The target is transcription factor IBH1 from Epidendroideae.

Target sequence: MQTYHFLRSLTHINLTRPSSPLHRRSRAIRRAAYVSMARAASPRRMWTRAILGRLQLLRRARLLRRRRNYKKKTTISTPHDKLRRLVPGGEEMDFCRLLEETADYAEFLSKQVRIMRSVVDFMEAECRKKEEKV

Starting minibinder: PSPEEEEEELIKEVLRVLMEFFAEKMPEYADEIREAMEAAIRKPPLEVMRALRRGIRAFLKGDPDGFVQALKDIKEAAQ

This is the structural model for those sequences.
């Protein structure tokens, strides 16, 4: 079910933004994959709720650049603090929950990379076929 | 950098931070942790992430034999 919703979102992105630069389309594809997989994931997962909440806020605000500037170099921190900053919603989790969510988040990212590579490979193969038919 | 490369670097950063964390909490296993996590950082396929999950679960249960087995599984999966 997750892959069907992701592929459907990808089709809409390609139809609505066919002339966009490749890096913009790739960012849109990644964002759609995040949303689709977060919606298919269990509602109990704190990192999925944190991602969806941030995406809703970002739709309304032109704050993306200011938020990147806020993530400047910080003071030296413990591995525990670093992990809380890497995992979405990690600042709101207790320690045991943080480790469980980290495992889920890392596996999610690995699946997303695999999907994005498959899509890129498929699109490159389709371009090659079209060149041969000319 | 491509979006795939950005996501891979995020995965590697999570693994580096987990390596630091485990080495801090279990210094008696620091060499085994380093070997497994450095292999995972170089080659982090999905099978490595599943072994990592088992290691995290063993750590939370206080199961050192399960944790060591997960480190071995990570190295094997990262070959």

All structures and binding effects here are model predictions, so experiments might show something different.

## Mutant 1

Problem: Our template, the best design so far, is the starting binder. Its Pro45 grazes target Ser110, while its Arg53, near target Arg45, touches Ala103 and forms salt bridges with Asp104 and Glu107. Would we regret ordering alanine in place of Pro45 and tyrosine in place of Arg53?

Solution: Probably; predicted binding gets worse. No reliable pose emerges. Losing the salt bridges may be responsible, though neither swap is tested alone.

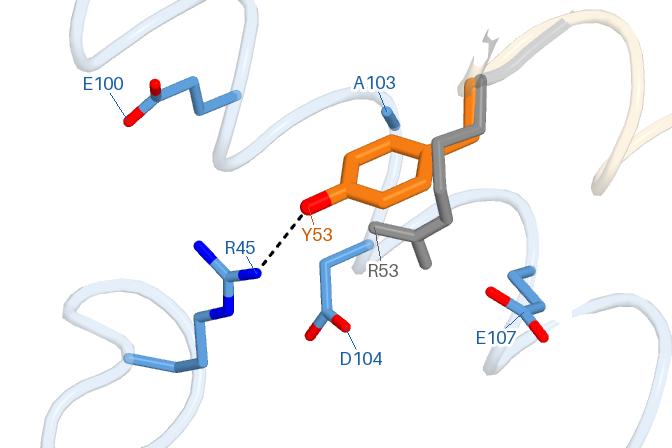
Tyrosine (orange) in place of Arg53 (gray), with target Arg45, Asp104 and Glu107 (blue). Here and below, any dashes link polar atoms that lie close in one sampled model; the text counts only contacts that most of the models share.

## Mutant 2

Problem: Binder Glu24 rests on target Pro79, and binder Met49 on target Ala106 and Glu107. Would tyrosine in place of Glu24 and glutamate in place of Met49 give us a better binder?

Solution: No, a worse one is predicted. Its placement is uncertain, but a new negative charge beside target Glu107 could be repelled.

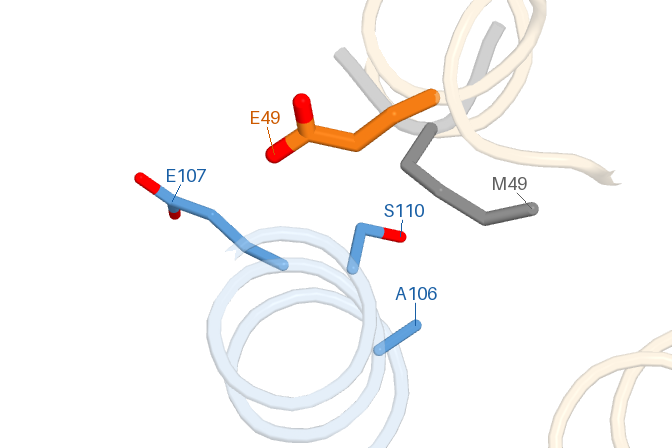
Glutamate in place of Met49, with target Ala106, Glu107 and Ser110.

## Mutant 3

Problem: Binder Leu60 lies against target Cys96 and Leu99. What is the binding outcome of alanine in its place?

Solution: A predicted reduction, with no convincing complex. Alanine is probably too short to cover this hydrophobic patch.

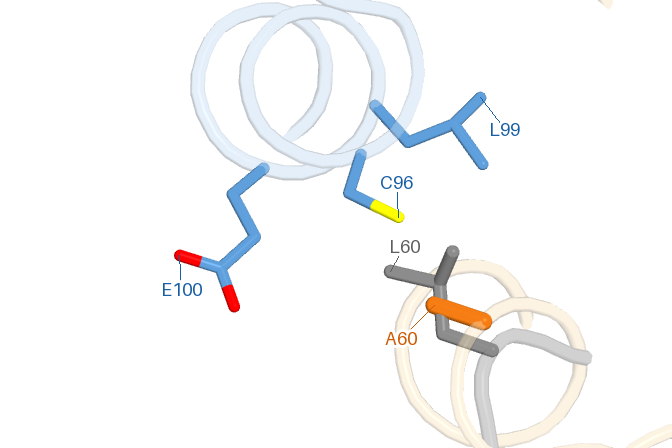
Alanine in place of Leu60, with target Cys96 and Leu99.

## Mutant 4

Problem: Binder Pro3 brushes target Met116, and binder Glu7 touches target Tyr34 and Met116. Do glutamate in place of Pro3 and lysine in place of Glu7 weaken or strengthen binding?

Solution: Neither; modelled binding is steady. The glutamate pairs with target Arg30, while the lysine trades target Tyr34 for Gln112. Gains and losses may cancel.

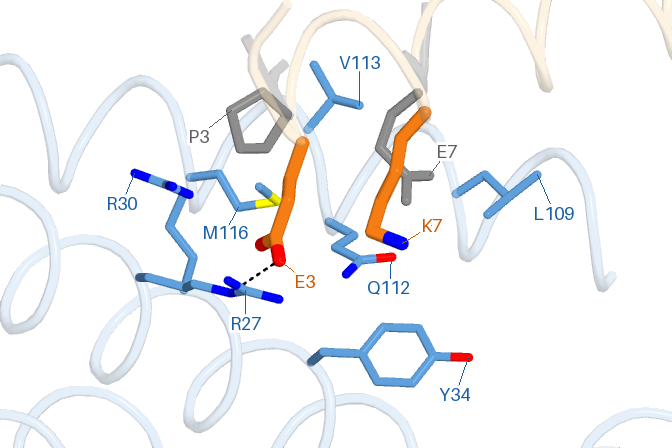
Glutamate in place of Pro3 and lysine in place of Glu7, with target Arg30, Gln112 and Met116.

## Mutant 5

Problem: Binder Leu10 meets target Leu109, and binder Phe21 meets target Phe95 and Leu99. Do phenylalanine in place of Leu10 and tyrosine in place of Phe21 favour or disfavour binding?

Solution: They are predicted to do neither. The phenylalanine adds target Leu86 and Tyr105, perhaps offsetting the tyrosine's loss of target Leu99 and binder Glu4's loss of target Met116.

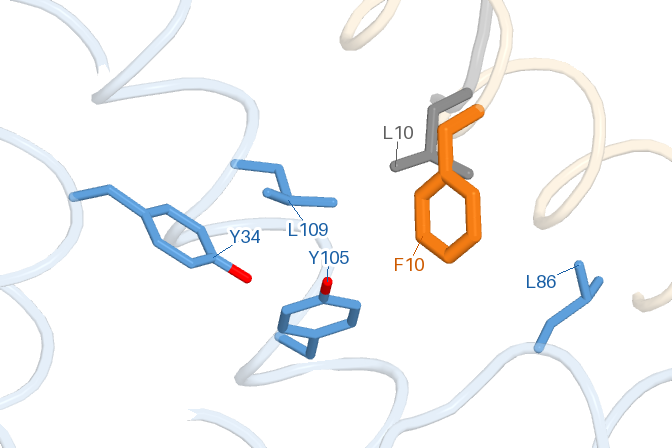
Phenylalanine in place of Leu10, with target Leu86, Tyr105 and Leu109.

## Mutant 6

Problem: Binder Pro3 skims target Met116, while binder Glu8 touches target Val113 and forms a salt bridge with Arg117. Would we regret serine in place of Pro3 and tryptophan in place of Glu8?

Solution: Probably; computed binding worsens. Without a dependable pose, we can only suspect tryptophan's bulk or the loss of proline's rigidity.

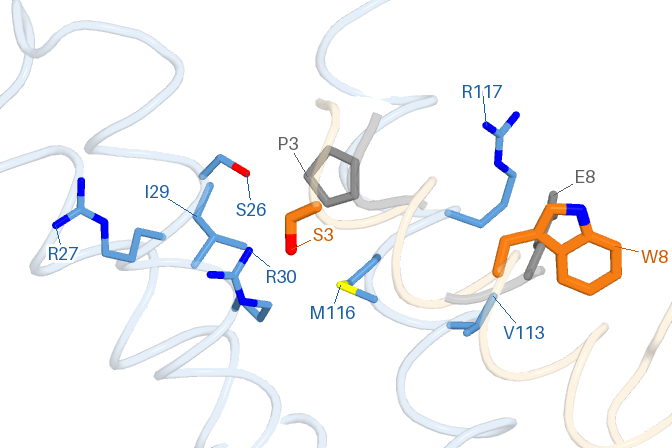
Serine in place of Pro3 and tryptophan in place of Glu8, with target Val113, Met116 and Arg117.

## Mutant 7

Problem: Return to binder Leu60, against target Cys96 and Leu99. Would ordering tyrosine in its place give us a better binder?

Solution: No, we expect a worse one, and its pose is unresolved. Since alanine also loses, this site seems to prefer a medium-sized hydrophobic side chain.

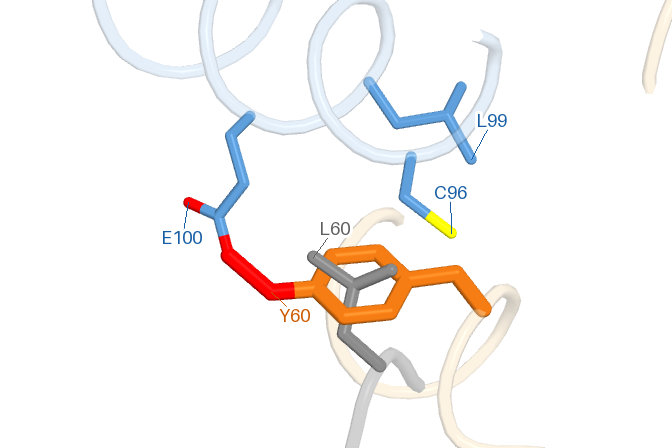
Tyrosine in place of Leu60, with target Cys96, Leu99 and Glu100.

## Mutant 8

Problem: Phe21, on the binder's first helix, leans on target Phe95 and Leu99. What happens to binding with isoleucine in its place?

Solution: A large predicted improvement, making this the template. Isoleucine keeps target Phe95, leaves Leu99 and gains Pro79, His80 and Leu83, though binder Leu18 loses target Leu83. A compact, branched side chain probably fits here better than an aromatic ring.

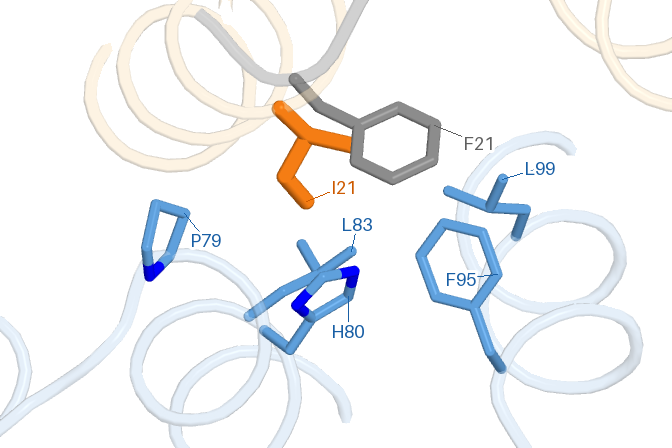
Isoleucine in place of Phe21, with target Pro79, His80, Leu83 and Phe95.

## Mutant 9

Problem: Binder Glu24 now only grazes target Pro79 and His80. Does aspartate in its place weaken or strengthen binding?

Solution: Neither, by prediction. The shorter acid has no lasting target contact, and binder Ile21 loses target His80, suggesting these contacts matter little.

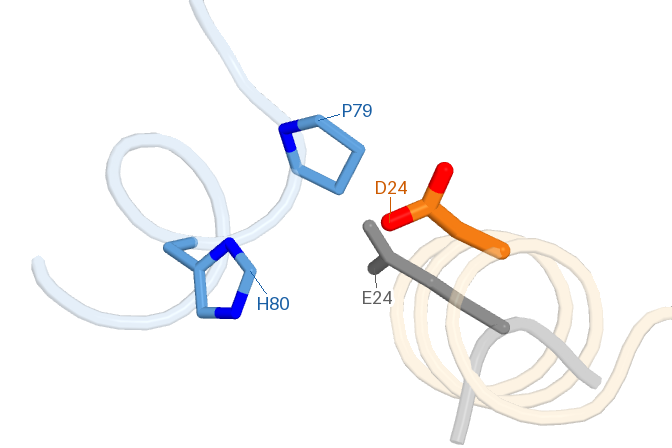
Aspartate in place of Glu24, with target Pro79 and His80.

## Mutant 10

Problem: Binder Glu6 has no regular partner on the target. Would you say glutamine in its place favours or disfavours binding?

Solution: It does neither in the model. Glutamine also finds no partner, although binder Glu4 regains target Met116. The charge seems dispensable in this template.

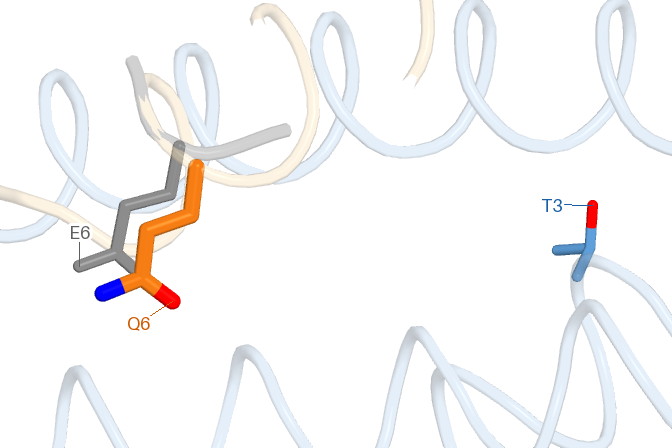
Glutamine in place of Glu6, with target Thr3.

## Mutant 11

Problem: Binder Val14 sits against target Leu86. Is tryptophan in its place something we would regret ordering?

Solution: Probably; predicted binding gets far worse. No trustworthy pose appears, plausibly because the large ring cannot fit where the helices meet.

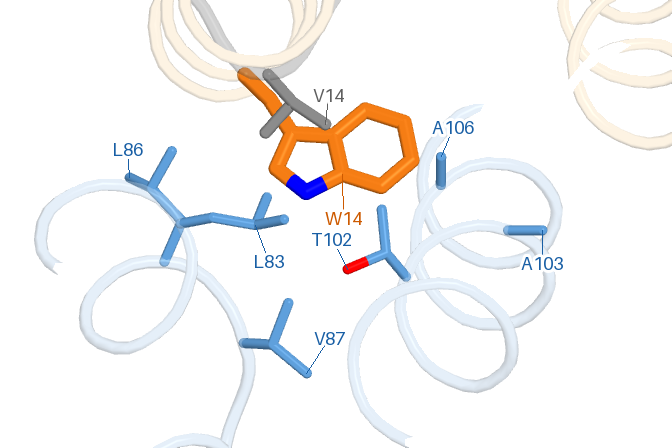
Tryptophan in place of Val14, with target Leu83, Leu86 and Thr102.

## Mutant 12

Problem: Binder Glu8 contacts target Val113 and pairs with Arg117. Would arginine in its place give us a better binder?

Solution: No, an equivalent one is predicted. Arginine keeps target Val113 but brings like charge near Arg117, so the salt bridge apparently contributes little.

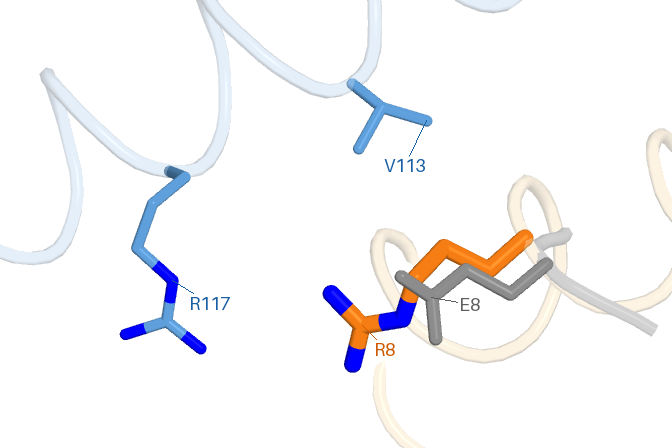
Arginine in place of Glu8, with target Val113 and Arg117.

## Mutant 13

Problem: Binder Ile11 nestles against target Leu109 and Ser110. What is the binding outcome of leucine in its place?

Solution: A computed improvement, and this becomes the template. Leucine also reaches target Ala106. Binder Pro44 gains a backbone hydrogen bond to target Ser110 and binder Glu4 touches target Met116, while binder Arg50 loses its salt bridge to target Glu107. Moving the side chain's branch outward may help the helices settle together.

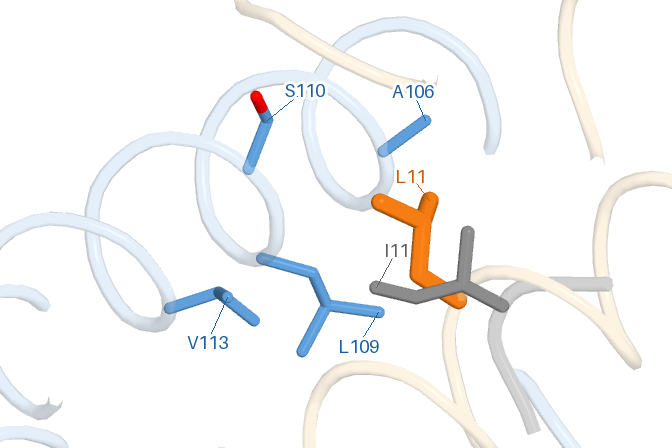
Leucine in place of Ile11, with target Ala106, Leu109 and Ser110.

## Mutant 14

Problem: Binder Lys25 makes no persistent target contact. Does arginine in its place weaken or strengthen binding?

Solution: Neither; predicted binding holds steady. Arginine keeps the charge and likewise stays unengaged, which probably explains why.

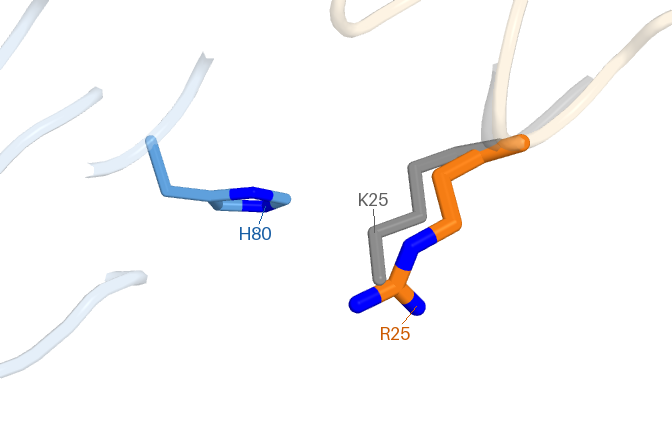
Arginine in place of Lys25, with target His80.

## Mutant 15

Problem: Binder Glu4 touches target Met116 and Arg117, and binder Ile56 touches target Leu99 and Ala103. Does histidine in place of both Glu4 and Ile56 favour or disfavour binding?

Solution: It strongly disfavours predicted binding. Yet binder His4 hydrogen-bonds to target Arg117, and binder His56 to target Leu99's backbone. Burying a polar ring at position 56 may cost more than these bonds repay, and binder Arg53 loses packing against target Ala103 and Asp104. Neither swap can be blamed alone.

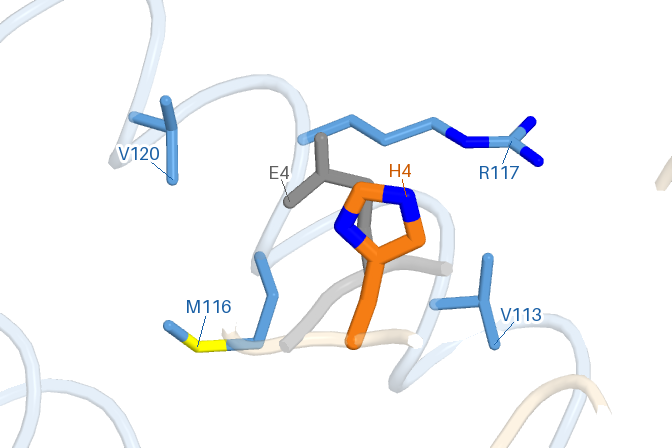
Histidine in place of Glu4, with target Val113, Met116 and Arg117.

## Mutant 16

Problem: Binder Glu7 now pairs with target Arg30, hydrogen-bonds to Tyr34 and touches Met116; binder Leu10 meets target Leu109. Would we regret leucine in place of Glu7 and glutamate in place of Leu10?

Solution: No, predicted binding improves, and both swaps enter the template. The leucine lies against target Arg30, Tyr34, Leu109 and Gln112, while the glutamate hydrogen-bonds to target Tyr34 and Tyr105. Exchanging the oily and acidic positions seems to suit both surroundings, though their separate effects are unknown.

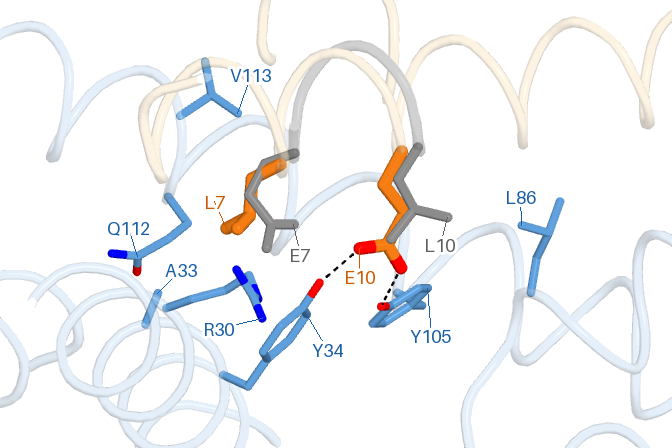
Leucine in place of Glu7 and glutamate in place of Leu10, with target Arg30, Tyr34 and Tyr105.

## Mutant 17

Problem: Binder Glu4 touches target Met116 and pairs with Arg117; binder Phe59 covers target Phe95 and Leu99. Would tyrosine in place of Glu4 and leucine in place of Phe59 give us a better binder?

Solution: No, we expect an equivalent one, so the template stays. The tyrosine gives up the salt bridge but adds target Val113, and the leucine just brushes target Leu99. Binder Lys25 now reaches target Phe95, perhaps compensating.

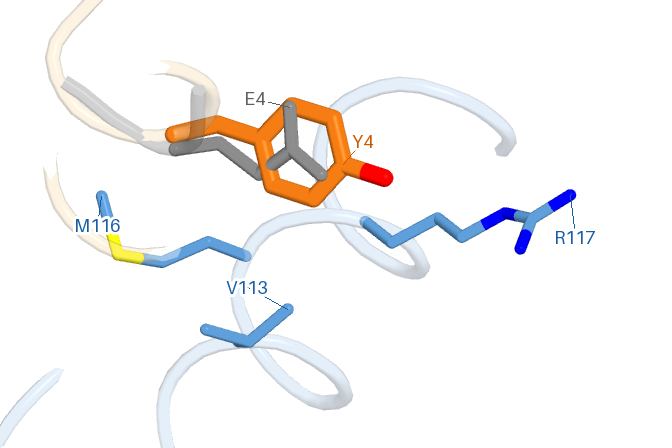
Tyrosine in place of Glu4, with target Val113, Met116 and Arg117.

## What the predictions favour

The best design, predicted to bind far better than the start, carries Leu7, Glu10, Leu11 and Ile21: PSPEEELEEELKEVLRVLMEIFAEKMPEYADEIREAMEAAIRKPPLEVMRALRRGIRAFLKGDPDGFVQALKDIKEAAQ

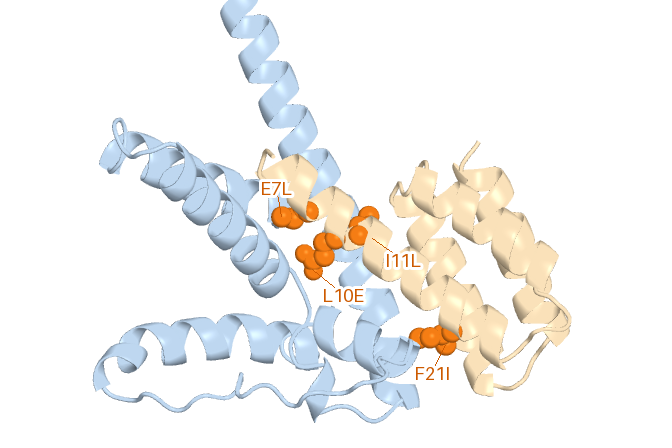
The final complex, with the target pale blue, the binder pale orange and the changed side chains as orange spheres.

Along the binder's first helix, the predictions favour well-fitted aliphatic side chains: above all isoleucine at 21, against target Pro79, Leu83 and Phe95, with leucine at 11 and a small residue such as valine at 14. They also favour leucine at 7 combined with glutamate at 10, which engages the target's tyrosines.

On the binder's third helix, they favour leucine at 60. Paired swaps suggest, less firmly, keeping Met49 and Ile56 hydrophobic and Arg53 facing target Asp104 and Glu107. Binder positions 6, 8, 24 and 25 tolerate the single swaps tried.

The predictions discourage tryptophan at 14, alanine or tyrosine at 60, and probably an acid at 49 or a polar ring at 56.